Engineer: The target is N-acetylmuramoyl-L-alanine amidase from Bacillales, possibly a single domain of it.

Target sequence: MVQIRQHLVSTAVAIKVTGGHKNTRKKVCIHETDNTKKGSGADNHARLQANGNSRQASWHWTVDDKEAVQSFTHDYQCWAAGSTKGNNEAIHIEMCVNADGDYVRTVQNTAALVAKILKEENLTINDVVQHNYYSGKNCPSKMRSKSTPIPWSSFLQIVKSIMQPPIPNNTVKDDDKMQFTNETLKAAVRDYLKQAVDKKLIDKSHLEKFDAGTMTSGDFEGLKIIIAQRNI

Starting binder: GLRMTPDTLQDLQSFAYRALPKSPPSRRPAIEEFLRRADSLDPHTPKPTPDQIREVVRLLRERFGDDPELRRILR

Analyst: Every structure and every effect on binding here is computed rather than measured.

Engineer: What does L41E do, in a binder loop?

Analyst: It is predicted to be deleterious. Neither version has a reliable placement on the target, so contacts cannot say why. The starting binder remains the baseline.

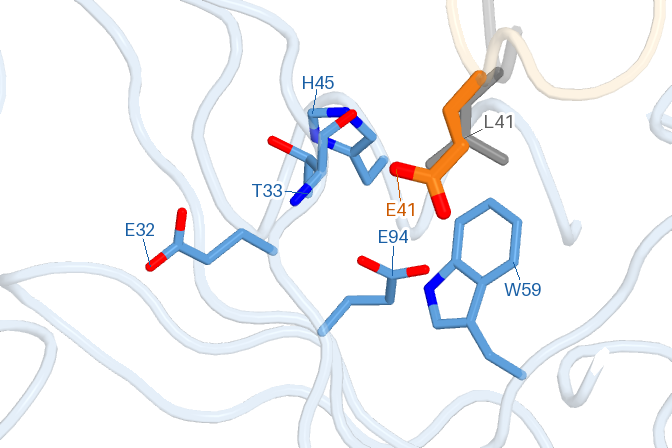
L41E near target T33, W59 and E94, with the old side chain gray, the new one orange and target residues blue. Here and below, any dashes link polar atoms that lie close in one sampled model; the text follows the consensus of the predictions, so the two can differ.

Engineer: And K47I, also in a loop?

Analyst: That swap is predicted to be neutral. Trading a charge for a branched hydrocarbon leaves the docking just as uncertain, and it is not kept.

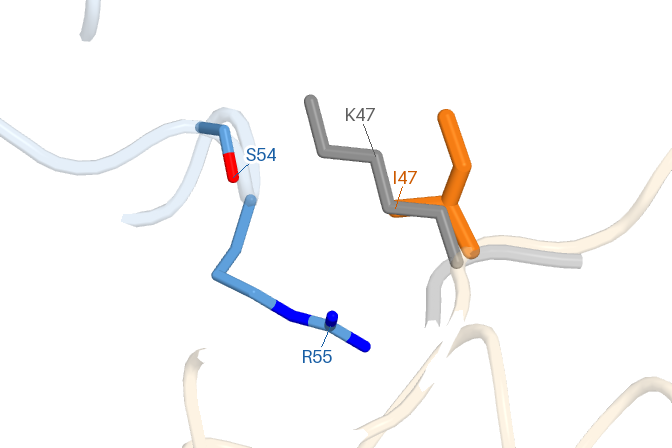
K47I with target S54 and R55.

Engineer: What about L9R with S14D, in the first helix?

Analyst: The pair is computed to be favorable and becomes the baseline. A credible binding mode appears: R9 grazes target Q56, while D14 rests against target S135 and hydrogen bonds to the G136 backbone. That bond may help locate the helix, but neither swap can be credited alone.

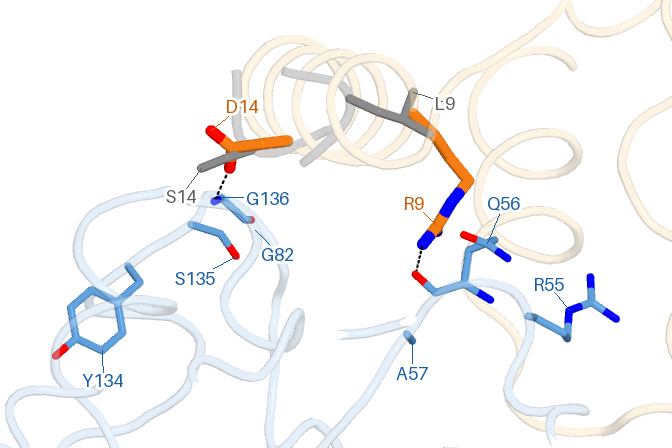
L9R and S14D with target Q56, S135 and G136.

Engineer: How does S40W with L41E fare?

Analyst: It is predicted to be strongly deleterious. In the baseline, S40 makes a backbone hydrogen bond to target R55, and L41 nestles against target T33 and W59. The variant has no dependable placement. Tryptophan may crowd the loop, or glutamate may suit leucine's partly nonpolar site poorly.

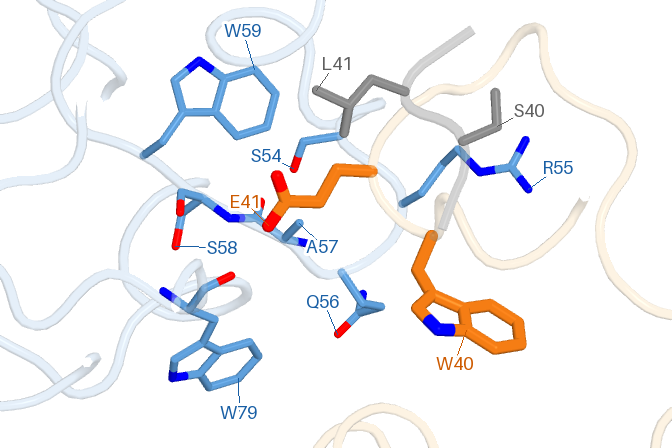
S40W and L41E laid onto the baseline pose, with target R55 and W59.

Engineer: What happens with K47P?

Analyst: It is computed to be unfavorable. Lysine skims target R55, and proline skims both S54 and R55. Binder Q10 gains hydrogen bonds to the backbone of target W79 and G82, but binder P43 loses its contact with target L48. Proline's rigidity may shift the loop, so we keep K47.

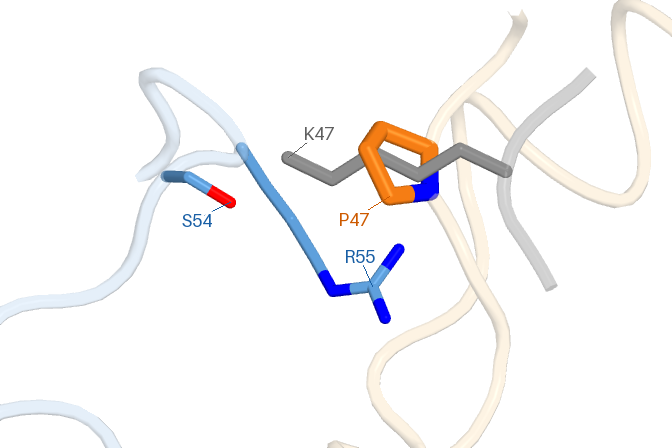
K47P with target S54 and R55.

Engineer: Suppose we combine P6L and L41K?

Analyst: That design is predicted to be highly deleterious. P6 lay against target Q56 and L41 against T33 and W59, and now the docking is unreliable. Losing proline could alter the start of the helix, and lysine could be costly to bury. The effects can't be separated.

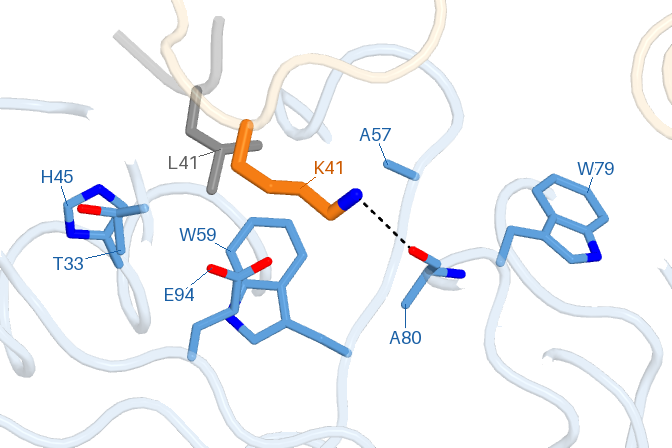
L41K with target T33, W59 and E94.

Engineer: And Y17E with D39K?

Analyst: Together they are computed to be very unfavorable. Y17 leaned on target G136 and K137, and D39 formed a salt bridge with that same lysine. No convincing binding mode survives. Removing the ring and placing a positive charge beside K137 are both plausible causes.

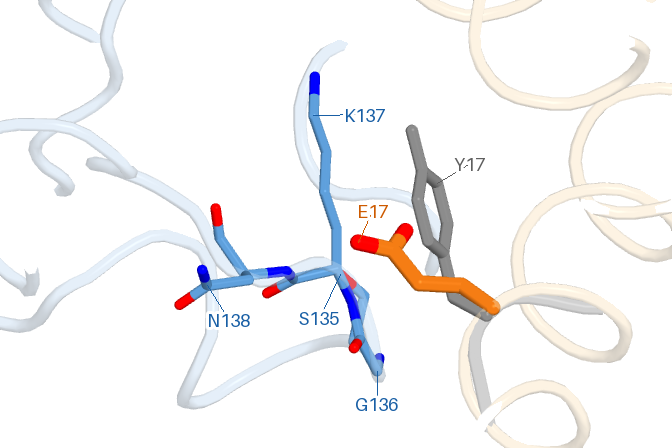
Y17E laid onto the baseline pose, with target G136 and K137.

Engineer: What does R9W do in the first helix?

Analyst: It is predicted to be strongly beneficial, and the baseline now carries W9 and D14. Arginine only brushed target Q56, and tryptophan has no consistent target contact, so contacts don't explain the gain. An effect on the binder's own fold is one possibility.

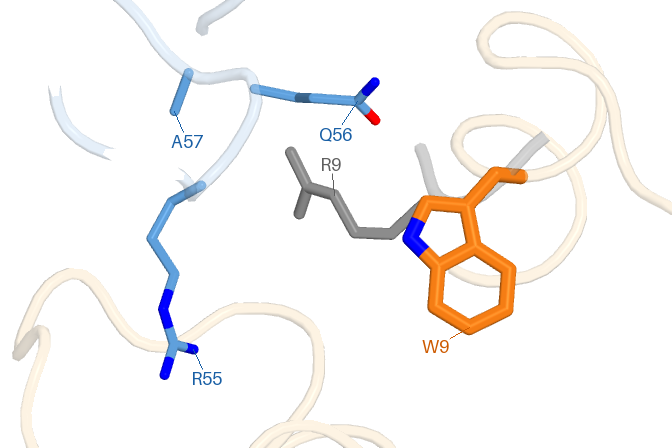
R9W with target R55, Q56 and A57.

Engineer: How about L41Y with D42N?

Analyst: The result is computed to be strongly unfavorable. Besides L41's contacts with target T33 and W59, the baseline has D42 in a salt bridge with target K37 and a backbone hydrogen bond to R55. The variant's position is uncertain. Asparagine cannot supply the charge, and tyrosine may be too bulky.

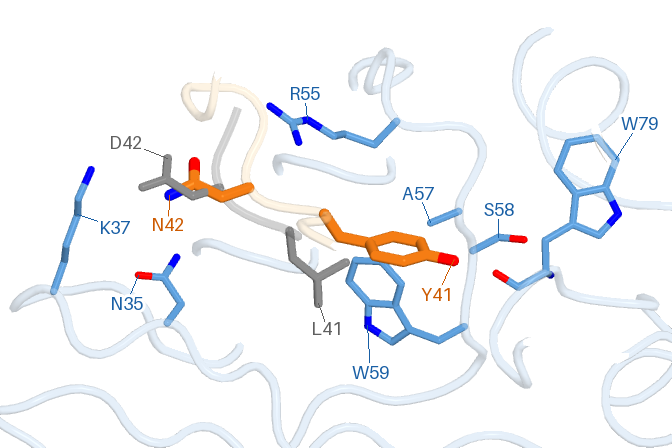
L41Y and D42N laid onto the baseline pose, with target K37, R55 and W59.

Engineer: And D14A with L41F?

Analyst: This pair is predicted to be severely deleterious, leaving no trustworthy docking. Alanine lacks the carboxylate that D14 offered near target S135 and G136. Phenylalanine keeps position 41 hydrophobic, but may fit against target T33 and W59 less well than leucine. Either could be responsible.

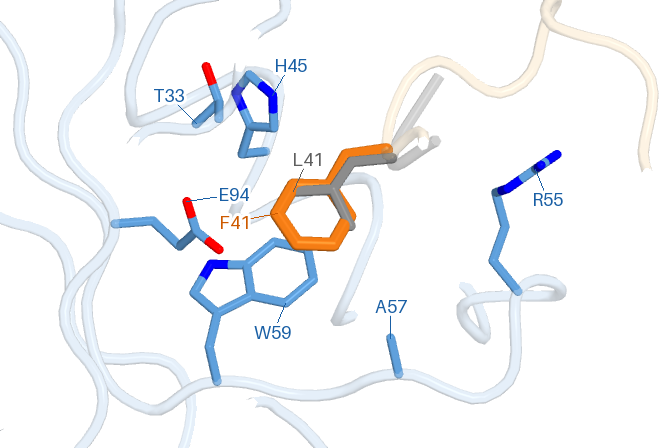
L41F with target T33, W59 and E94.

Engineer: What about Y17M alone?

Analyst: The swap is computed to be very unfavorable. Tyrosine lay along target G136 and K137, whereas the methionine design has no reliable placement. This suggests that hydrophobicity is not enough, and that a flat ring suits the lysine's long side chain.

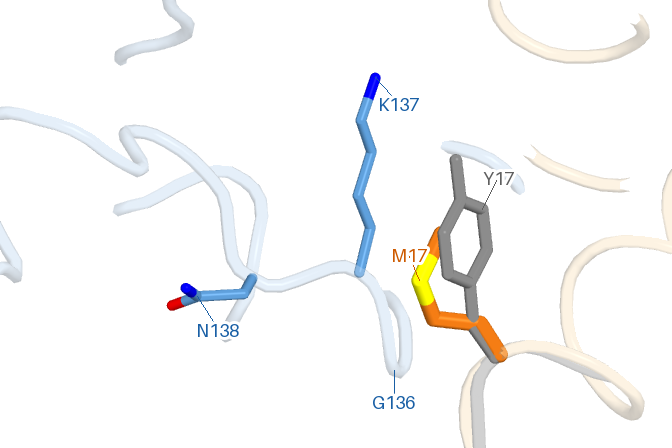
Y17M laid onto the baseline pose, with target G136 and K137.

Engineer: What does D14N do?

Analyst: It is predicted to be strongly deleterious. Aspartate touched target S135 and bonded to the G136 backbone, but with asparagine the binding mode becomes doubtful. The two are nearly the same size, so an amide may be a poorer partner for that backbone.

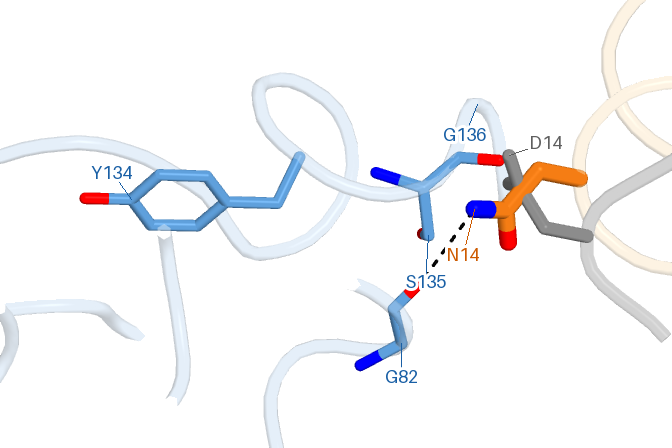
D14N with target S135 and G136.

Engineer: And Y17R together with T45S?

Analyst: That design is computed to be highly unfavorable. Y17 contacted target G136 and K137, and T45 made a backbone hydrogen bond to target R55. Now the binder cannot be placed with confidence. Arginine might repel K137, though the serine may also contribute.

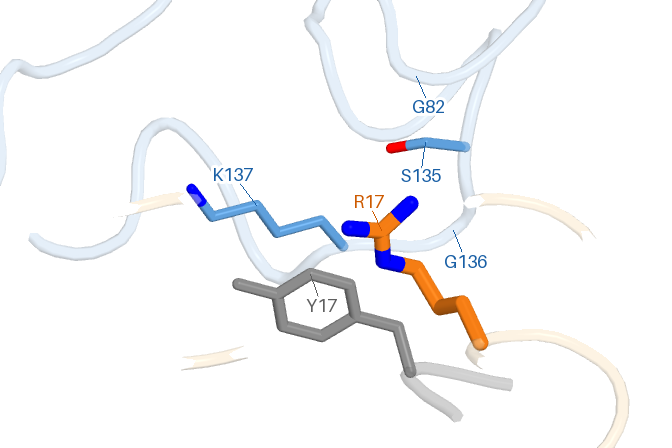
Y17R with target S135, G136 and K137.

Engineer: What comes of Q10F with P43F?

Analyst: A strongly deleterious effect is predicted, although the binder still docks. Q10 sat against target G82 and S83 and hydrogen bonded to N87, whereas F10 lies against Q56, A57 and W79. F43 keeps proline's contact with target L48 and adds N53, and binder L41 reaches target E94. These contacts may not repay the lost hydrogen bond or the loop's lost rigidity.

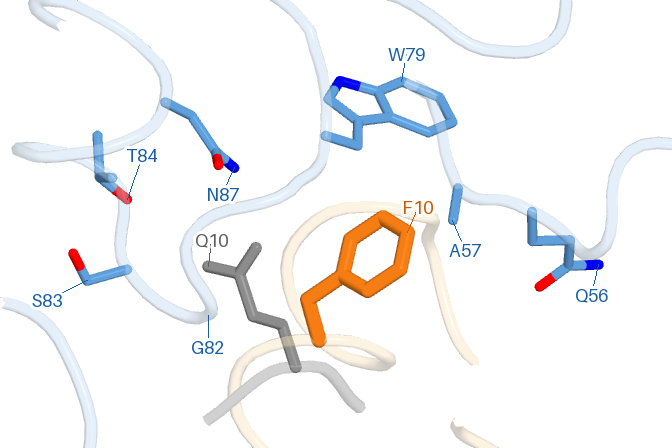
Q10F with target Q56, W79, G82 and N87.

Engineer: How does D14H compare?

Analyst: It is computed to be very unfavorable. Aspartate's contacts with target S135 and G136 give way to an uncertain placement. Histidine's ring may be too large this close to the target backbone.

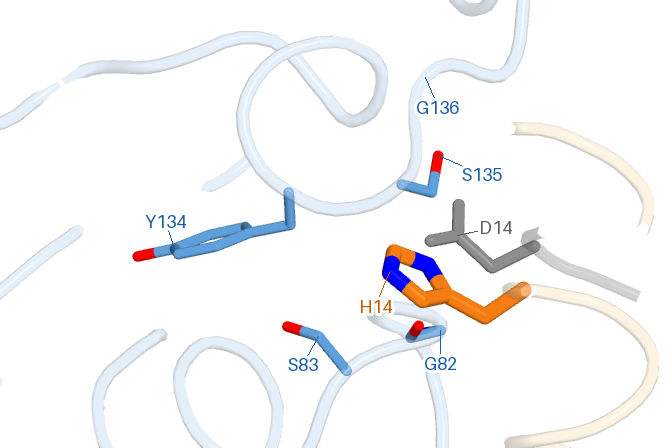
D14H with target G82, S135 and G136.

Engineer: What about R37L, in the binder's second helix?

Analyst: The prediction is strongly deleterious. R37 made a backbone hydrogen bond to target R55, and the leucine design has no credible docking. Leucine has the same backbone groups, so that contact alone doesn't explain it. Arginine may support the binder's local shape.

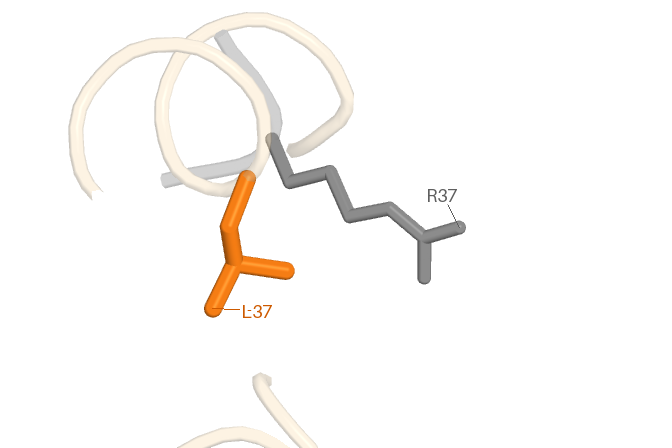
R37L laid onto the baseline pose, with no target residue close enough to be drawn.

Engineer: And T45S by itself?

Analyst: It is computed to be strongly unfavorable. Both threonine and serine make the backbone hydrogen bond to target R55, so the contacts offer no explanation. Threonine's extra methyl group may help hold the loop in shape.

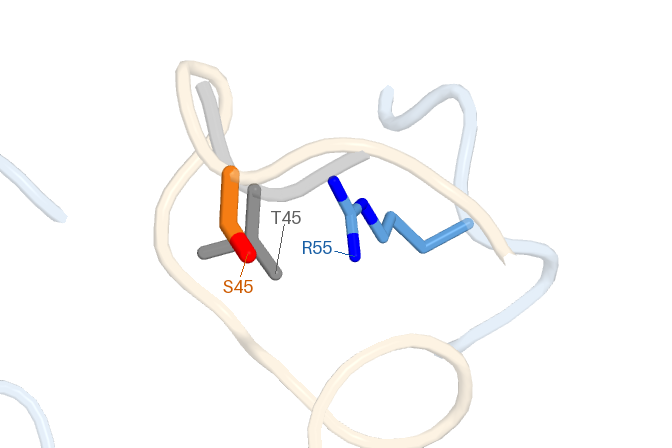
T45S with target R55.

Engineer: What does D14G do?

Analyst: It is predicted to be highly beneficial and joins the baseline. Glycine gives up the bond to target G136 and only grazes G82 and S135. Binder Q10 loses its contact with target S83 and its bond to N87, and Y17 leaves G136. In exchange, binder D7 hydrogen bonds to target Q77 and settles against T84 with a backbone hydrogen bond. Perhaps this spot is tight: aspartate compensates with its hydrogen bond, other side chains fit less well, and having none lets the helix reseat.

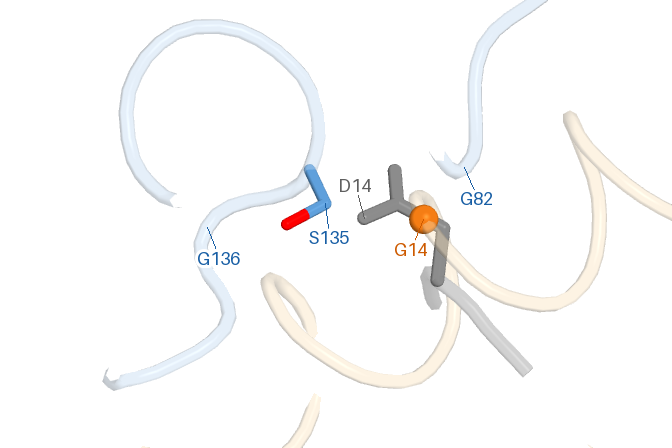
D14G with target G82, S135 and G136.

Engineer: Which design is best overall?

Analyst: The one carrying L9W and S14G relative to the start. It is predicted to be far more favorable, with a confidently modelled interface.

Its sequence: GLRMTPDTWQDLQGFAYRALPKSPPSRRPAIEEFLRRADSLDPHTPKPTPDQIREVVRLLRERFGDDPELRRILR

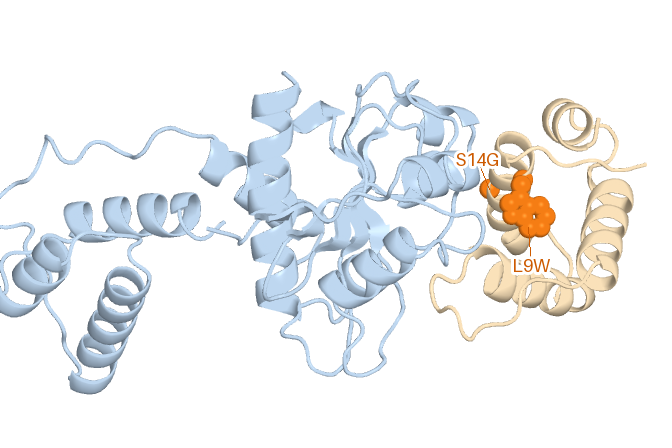
The whole final complex, with the target pale blue, the binder pale orange and side chains that differ from the start as orange spheres.

Engineer: So what does this target want from a binder?

Analyst: The predictions favor a first helix with polar side chains facing the target's loops. Binder D7 and D11 hydrogen bond to target T84, Q10 to the backbone of A81 and G82, and R18 to the backbone of Y134 and S135, while P6 rests on W79. The roles of D7, D11 and R18 are inferred from contacts alone. Glycine is preferred at 14, tyrosine at 17 against target K137, and tryptophan at 9, apparently for an indirect reason.

Further along the binder, they favor acidic D39 and D42, paired with target K137 and K37. L41 sits against target T33, W59 and E94, P43 meets L48, and R37, S40 and T45 make backbone hydrogen bonds to R55.

They disfavor asparagine or histidine at 14, methionine at 17, leucine at 37, serine at 45 and proline at 47. Charged or aromatic residues at 41 and removal of the two salt bridges also look risky, though that evidence comes mostly from paired swaps.